The starting design is a 126-residue nanobody directed at a DUF7662 domain-containing protein from Sphingomonadales. All structures and outcomes here come from a prediction model, not from measurement, and real binding may differ.

Target: MQEDQAMSKYQMLTQFLDEHRDDKVCMSFVSISELVEGGLPDSAFKHRPWWANRKDGSGSQNLAWQSVGWETKDVNMELDEVTFVRVSDPSPAKSATGAALSIAEAKAGLAANFGVPEDAIEIHIRG

Starting nanobody: EVQLVESGGGLVQAGGSLRLFCAASGFTFSNGAMAWLRQAPGKRREWVADIFPGGLTSYADSVKDRFTISRDNAKNTVSLQMNSLKPEDTAIYFCARRRRRGGRRDLSEDELYAYWGQGTQVTVSS

Folding the sequences together gives this model.
């Protein structure tokens, strides 16, 4: 289970990516830093691995983008830019959203929210 | 009750300017993206501009450098300054609130938005 504080710190970045209309966006580290509570740490500016995606269900800053189906694709440390892409196959990086839900539980919740039968819900996880 | 109310539309000659306003209520305005879209007669609704809570903006190529989107989180308003207007800018302009996609990719343009205003007409005469 990832820390609630880590998710809160990156909430605006997560929301930006989840609301973004395109499937690809290149952002400067400075622009990203303005979306992060307290700014990006120095290691984001200095170490390419800070931007790495994770597959194993554990996470920290990577869940800011992976929890909503995005991954880093290209990290340019000379220009201080990173490219995010929305992926076609969701990462099993974990129950990605913090609290664990089965697919059946997610369908039930969404069906209730939208007023449709559960079999009208199709969940796509791309991570 | 969620409301998005556009204003500021009207008739203007080509080369002129207009400023559109959108007043929002019934939801937390400051924590999500707002957008302007437009629909010309006989055409599909098209995206015009976005503004995100952090102030990041983006624009359709057809309006870039002529239109400026802005927001005032204290007043729950979004504005669109439209300069150097052309007859092809004639359309109903809609204010809209972005939807949280939950990672979905294959949404139609209209499905990207949770709430819509009723629109304001802009007519640009030659």
């Amino acid at each position: 289970m990832q820390e609630d504080q880590a998710m809160s710190k990156y909430q605006m970045l997560t929301q930006f990516l989840d609301e973004h209309r395109d499937d690809k966006v290149c952002m400067s580290f400075v622009s990203i830093s303005e979306l992060v509570e307290g700014g990006l740490p120095d290691s984001a500016f200095k170490h390419r691995p800070w931007w790495a995606n994770r597959k194993d269900g554990s996470g920290s800053q990577n869940l800011a983008w992976q929890s909503v189906g995005w991954e880093t694709k290209d990290v340019n440390m000379e220009l201080d830019e990173v490219t995010f892409v929305r992926v076609s196959d969701p990462s099993p990086a974990k129950s990605a959203t913090g609290a664990a839900l089965s697919i059946a539980e997610a369908k039930a919740g969404l069906a209730a929210n939208f007023g449709v039968p559960e079999d009208a819900i199709e969940i796509h996880i791309r991570g | 009750e969620v409301q998005l109310v556009e204003s500021g539309g009207g008739l203007v000659q080509a080369g002129g300017s207009l400023r559109l306003f959108c007043a929002a209520s019934g939801f937390t305005f400051s924590n999500g993206a707002m957008a302007w879209l437009r629909q010309a007669p006989g055409k599909r609704r098209e995206w015009v501009a976005d503004i995100f809570p952090g102030g990041l903006t983006s624009y359709a190529d057809s309006v870039k450098d002529r239109f400026t989107i802005s927001r005032d989180n204290a007043k729950n308003t979004v504005s669109l300054q439209m300069n150097s207007l052309k007859p092809e800018d004639t359309a109903i302009y809609f204010c809209a609130r972005r939807r949280r996609r939950g990672g979905r990719r294959d949404l139609s343009e209209d499905e990207l938005y949770a709430y819509w205003g009723q629109g304001t007409q802009v007519t640009v005469s030659s």

Residues are numbered sequentially along each chain. The nanobody sits on a target helix carrying Gln15, Phe16, Asp18 and Glu19, and on the loop that follows. Its CDR2 residues Phe52 and Leu56 cover target Phe16, while its arginine-rich CDR3 meets the two acidic residues. Binder Trp47, Glu109 and Leu112 gather around target Arg21. Every substitution is made in the nanobody, and each mutant is built on and compared with the best design so far, the incumbent.

## Mutant 1: position 53

Pro53 to Ser is predicted to be helpful. In CDR2, the proline only grazes target Met12, whereas serine hydrogen bonds to target Gln15. Binder Ala33 also comes to rest against target Glu19. A small hydroxyl side chain appears to suit the nearby amide, and this mutant becomes the incumbent.

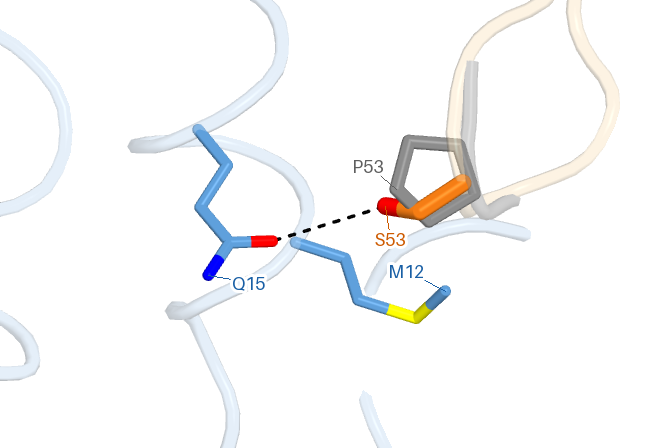
Pro53 to Ser near target Met12 and Gln15, with the old binder laid onto the new pose, the old side chain gray, the new one orange and target residues blue. Each close-up shows one of several predicted models, with close polar atoms joined by dashes; some don't hold up in repeat predictions, and the text doesn't count them.

## Mutant 2: position 109

Glu109 to Ala scores below the incumbent. This CDR3 glutamate forms a salt bridge with target Arg21, but alanine makes no lasting contact, and binder Arg101 also stops packing against target Asp18. The lost charge pair is the likely cost, so Glu109 stays.

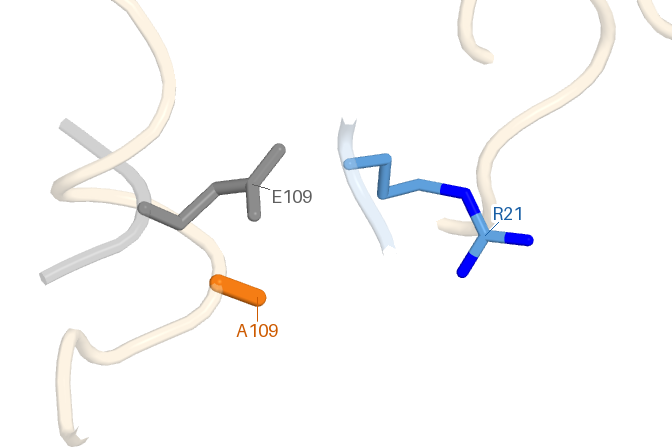
Glu109 to Ala beside target Arg21.

## Mutant 3: positions 53, 100 and 109

Ser53 to Phe, Arg100 to Glu and Glu109 to Trp together are expected to hurt badly. They remove the side chains that hydrogen bond to target Gln15 and pair with target Glu19 and Arg21. Glu100 might also be repelled by the acidic helix, but the mutant cannot be placed reliably, so its contacts are unknown. It is discarded.

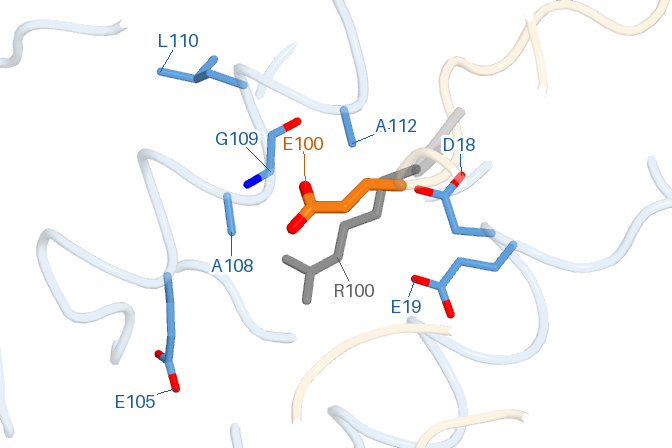
Arg100 to Glu, laid onto the earlier pose, with target residues including Asp18, Glu19 and Glu105.

## Mutant 4: position 102

With Gly102 to Arg, the nanobody is predicted to bind worse. The backbone here still hydrogen bonds to target Asp18, and the new side chain adds no contact. The pose shifts: binder Arg100 gains a salt bridge to target Asp18 but leaves Gln15, while binder Gly103 and Arg105 lose bonds to target Asp18 and Asp23, respectively. This rearrangement of CDR3 may explain the decline, and the incumbent stands.

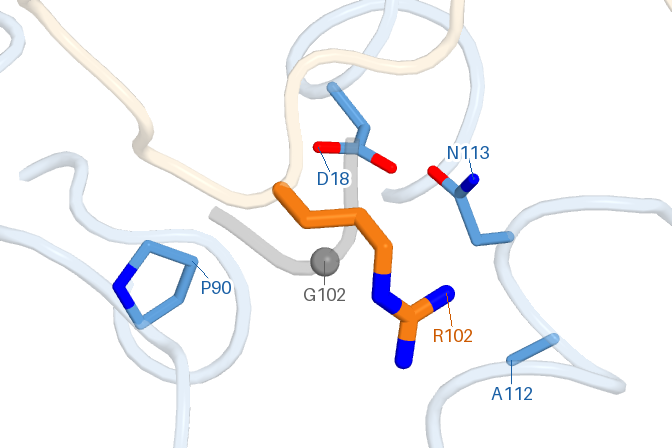
Gly102 to Arg with target Asp18, Pro90, Ala112 and Asn113.

## Mutant 5: positions 33, 102 and 106

Combining Ala33 to Phe, Gly102 to Arg and Asp106 to Gly gives a mutant that scores above the incumbent. In CDR1, Phe33 keeps alanine's contacts with target Glu19 and extends to Phe16 and His20. As the pose shifts, binder Phe52 trades target Glu19 and His20 for Met12, Gln15 and Leu35. Position 102 keeps its backbone bond, and position 106 has no stable contact before or after.

Broader hydrophobic packing is a plausible cause, especially as Arg102 alone is unfavorable, but Phe33 is not tested by itself. All three substitutions are carried forward.

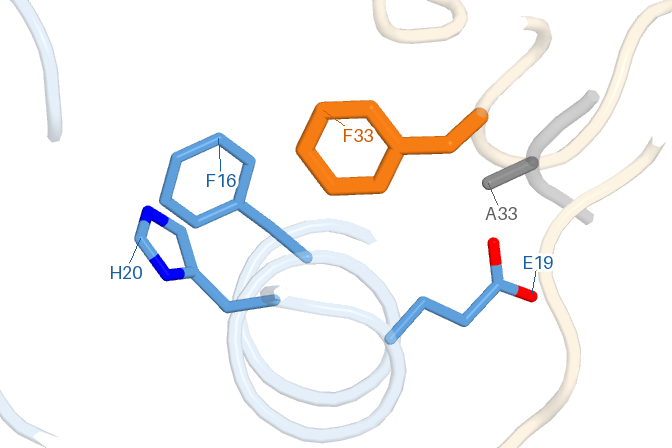
Ala33 to Phe with target Phe16, Glu19 and His20.

## Mutant 6: positions 54 and 102

Gly54 to Pro, paired with the reversion Arg102 to Gly, is expected to help. Neither residue at 54 holds onto the target, and the backbone at 102 remains bonded to target Asp18. Binder Leu56 now reaches target Met27, while binder Arg100 stops packing against target Glu19. Proline may stiffen CDR2, and restoring glycine agrees with mutant 4, but the contributions cannot be separated. Both enter the incumbent.

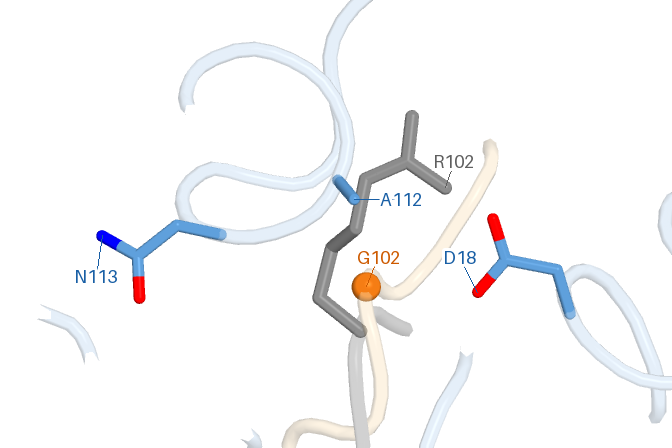
Arg102 to Gly with target Asp18, Ala112 and Asn113.

## Mutant 7: positions 31 and 52

Asn31 to Leu with Phe52 to Thr is predicted to be very harmful. In the incumbent, Asn31 lies against target Met12, and Phe52 spans target Met12, Gln15, Phe16 and Leu35. Threonine is probably too small to cover that largely nonpolar patch, although no dependable pose emerges and Leu31 may share the blame. Neither is kept.

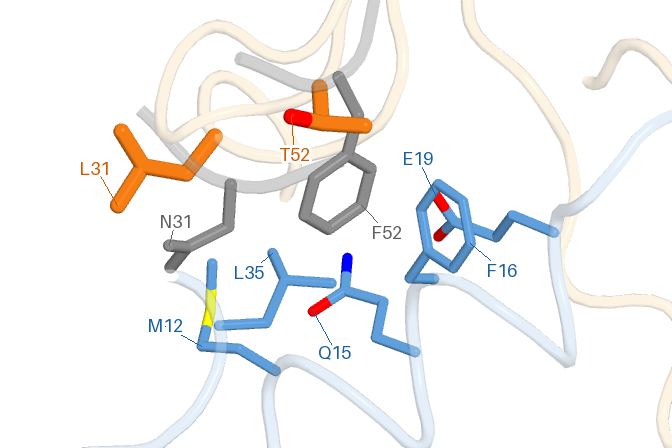
Phe52 to Thr and Asn31 to Leu with target Met12, Gln15, Phe16, Glu19 and Leu35.

## Mutant 8: positions 98, 99 and 105

Arg98 to Gly, Arg99 to Lys and Arg105 to Ser are together predicted to be harmless, though without benefit. Position 98 gives up its hydrogen bond and packing with target Glu19, and position 99 stays peripheral. Position 105 loses a salt bridge to target Asp23 and hydrogen bonds to Arg86 and Asp89. The only gain is binder Arg101 packing against target Asp18, so the lost contacts seem to matter less than they appear to. The incumbent is retained.

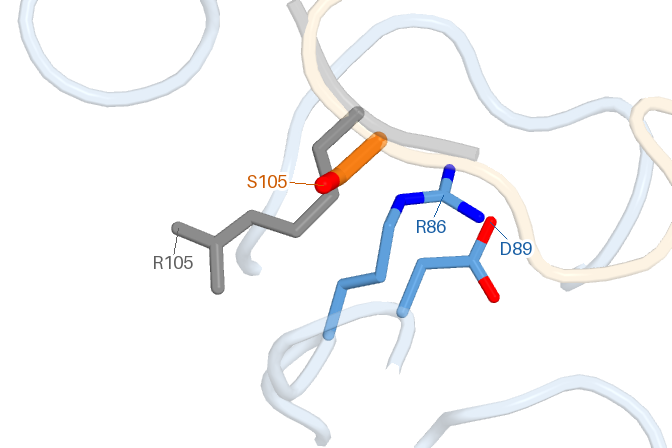
Arg105 to Ser near target Arg86 and Asp89, with the old binder laid onto the new pose.

## Mutant 9: positions 31, 102 and 103

A mutant carrying Asn31 to Gln, Gly102 to Asn and Gly103 to Ser scores about level with the incumbent. The longer amide at 31 still meets target Met12, and position 103 remains marginal. Hydrogen bonds from binder position 102 to target Asp18 and from binder Arg101 to target Arg21 disappear, apparently at little cost. Nothing is carried forward.

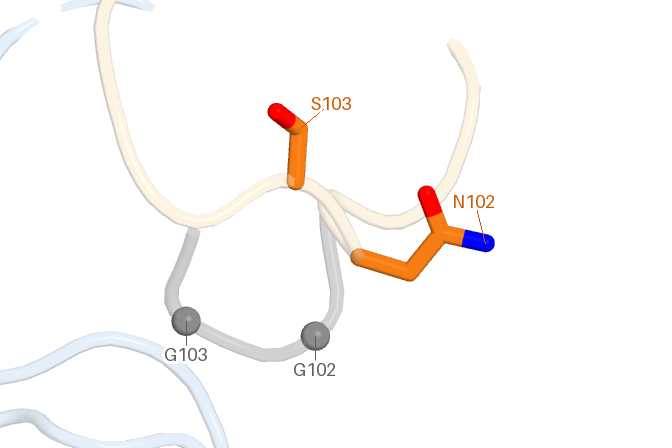
Gly103 to Ser and Gly102 to Asn, with the old binder laid onto the new pose and no target residue close enough to draw.

## Mutant 10: positions 33 and 103

Phe33 to Asn plus Gly103 to Trp scores far below the incumbent. Asparagine hydrogen bonds to target Glu19 but loses the ring's packing against Phe16 and His20. Tryptophan finds no stable contact where glycine only skimmed the surface, and binder Arg105 stops packing against target Arg86. Polar bonds at 33 may be a poor replacement for an aromatic ring, though bulk at 103 could also contribute. Both are dropped.

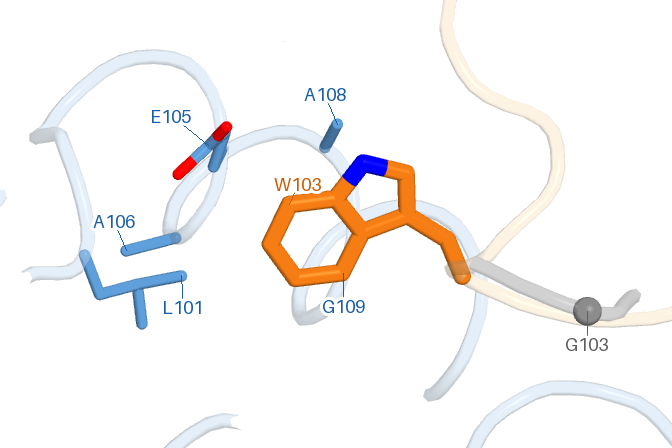
Gly103 to Trp with target residues including Leu101, Glu105 and Ala108, the old binder laid onto the new pose.

## Mutant 11: positions 52, 56 and 100

After Phe52 to Met, Leu56 to Tyr and Arg100 to Gln, the nanobody is predicted to bind much worse. Both CDR2 positions lose target Leu35, and Tyr56 also loses target Met27. Gln100 rests on target Glu19, giving up arginine's packing with Gln15 and salt bridge with Asp18. Poorer hydrophobic fit and lost charge pairing could each contribute, and the mutant is set aside.

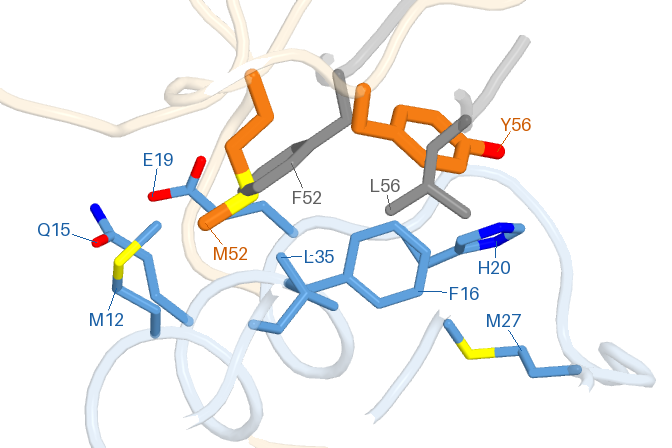
Phe52 to Met and Leu56 to Tyr with target residues including Met12, Phe16, Met27 and Leu35.

## Mutant 12: position 52

On its own, Phe52 to Ala is expected to hurt. Alanine retains target Phe16 but no longer reaches Met12, Gln15 or Leu35. Binder Leu56 also loses target Met27 and Leu35, although binder Pro54 picks up the latter. The ring therefore seems both to cover the patch and to support its neighbor's packing. Phe52 stays.

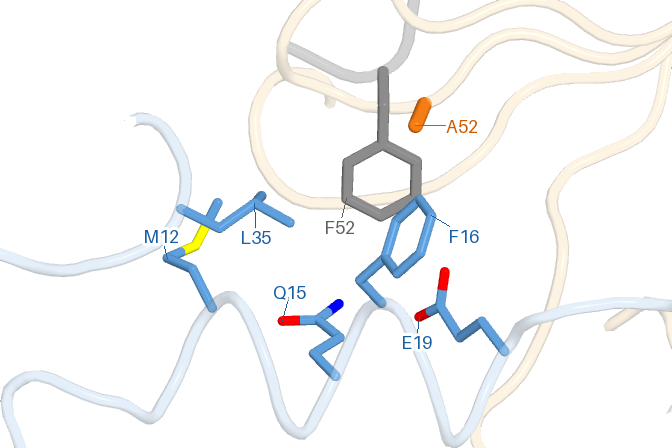
Phe52 to Ala with target Met12, Gln15, Phe16, Glu19 and Leu35.

## Mutant 13: positions 56, 98 and 101

Changing Leu56, Arg98 and Arg101 all to Asn is predicted to be severely harmful. The model finds no convincing placement, so only the old contacts offer clues. Leu56 covers target Phe16, Met27 and Leu35, while Arg101 pairs with target Asp23 and hydrogen bonds to the backbone of His20 and Arg21. These are likelier losses than Arg98's hold on target Glu19, which mutant 8 does without. The incumbent remains.

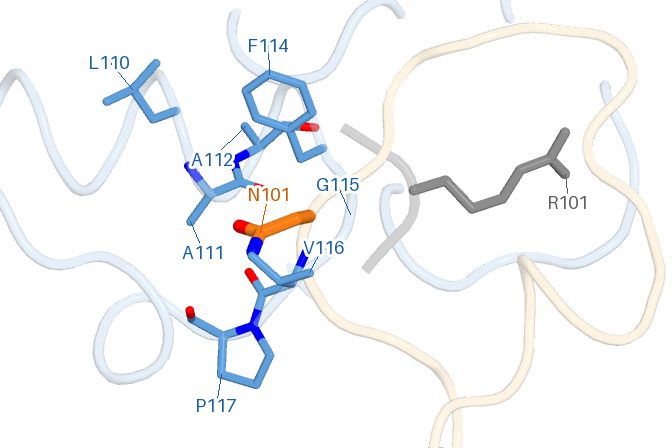
Arg101 to Asn, laid onto the earlier pose, with target residues including Leu110, Phe114 and Pro117.

## Mutant 14: position 98

Arg98 to Asn alone is expected to make little difference. Asparagine preserves the hydrogen bond to the backbone of target Glu19, and binder Arg100 takes over the packing there. The substitution is not adopted, but it points further toward positions 56 and 101 as the trouble in mutant 13.

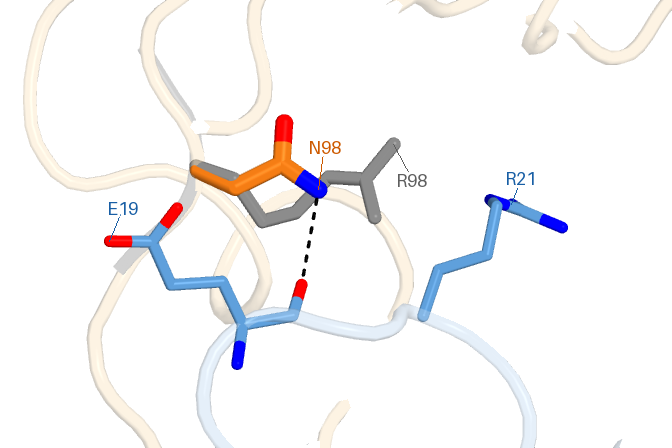
Arg98 to Asn near target Glu19 and Arg21, with the old binder laid onto the new pose.

## Mutant 15: positions 33 and 101

The pair Phe33 to Ala and Arg101 to Leu scores far below the incumbent. Backbone bonds to target Glu19 and Asp18 survive, but both side chains lose their partners, including target Phe16 and His20 for position 33 and target Asp23 and Arg86 for position 101. The pose shifts, drawing binder Asn31 and Phe52 off target Met12. New contacts from binder Pro54 and Arg100 apparently cannot compensate, and the pair is rejected.

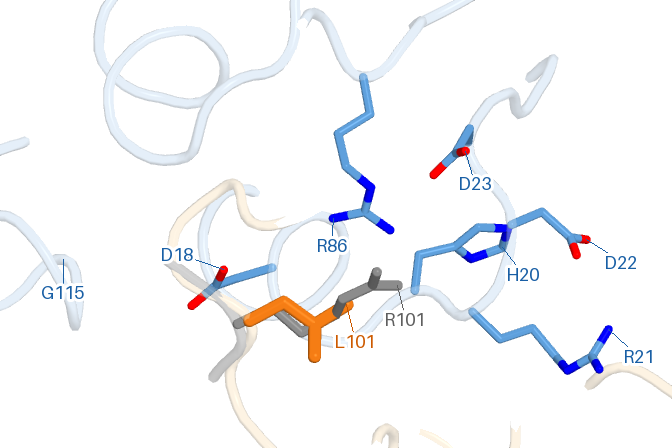
Arg101 to Leu with target residues including Asp18, His20, Arg21, Asp23 and Arg86.

## Mutant 16: positions 101, 102 and 113

With Arg101 to Glu, Gly102 to Asp and Tyr113 to Lys, predicted binding is far worse. Positions 101 and 102 lose all stable target contact, and position 113 has none either way. The pose moves, and binder Arg98, Arg100 and Arg105 each lose packing. Repulsion between the new carboxylates and target Asp18 and Asp23 is a reasonable inference, though no substitution is isolated. The incumbent is unchanged.

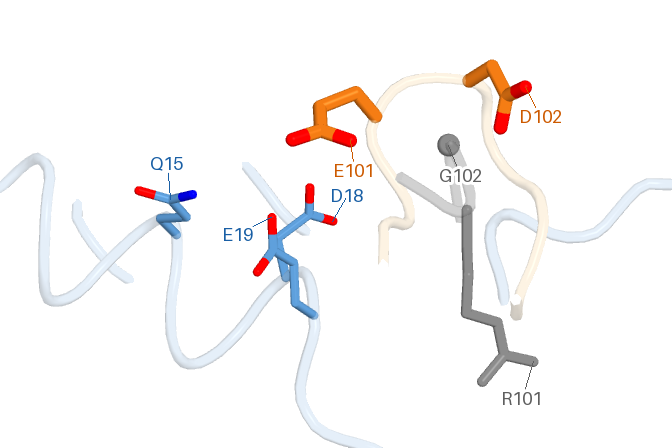
Arg101 to Glu and Gly102 to Asp near target Gln15, Asp18 and Glu19, with the old binder laid onto the new pose.

## What the target asks of a binder

The best design overall is mutant 6, which is predicted to bind far better than the start and has a confidently modelled interface. It carries Ala33 to Phe, Pro53 to Ser, Gly54 to Pro and Asp106 to Gly.

Final nanobody: EVQLVESGGGLVQAGGSLRLFCAASGFTFSNGFMAWLRQAPGKRREWVADIFSPGLTSYADSVKDRFTISRDNAKNTVSLQMNSLKPEDTAIYFCARRRRRGGRRGLSEDELYAYWGQGTQVTVSS

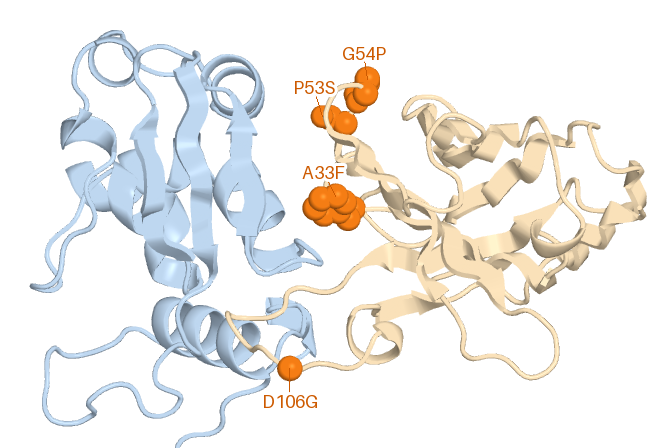
The final complex, with the target pale blue, the binder pale orange and side chains that differ from the start as orange spheres.

The predictions favor well-fitted hydrophobic side chains around target Phe16: aromatic rings at binder positions 33 and 52 and leucine at 56, together reaching target Met12, His20, Met27 and Leu35. Beside this patch they favor complementary charges, with binder Arg100 facing target Asp18, binder Arg101 facing target Asp23, and binder Glu109 facing target Arg21.

Single substitutions support Phe52 and Glu109, as well as glycine over arginine at 102 and serine over proline at 53, although the serine's hydrogen bond is not among the final contacts. The case for Phe33, Leu56, Arg100 and Arg101 rests on combined changes and is less certain. Binder positions 98, 99 and 105 appear tolerant. The predictions argue against shrinking the aromatic rings, removing the partner of target Arg21, or placing acidic side chains at binder positions 100 to 102, where the target is already acidic.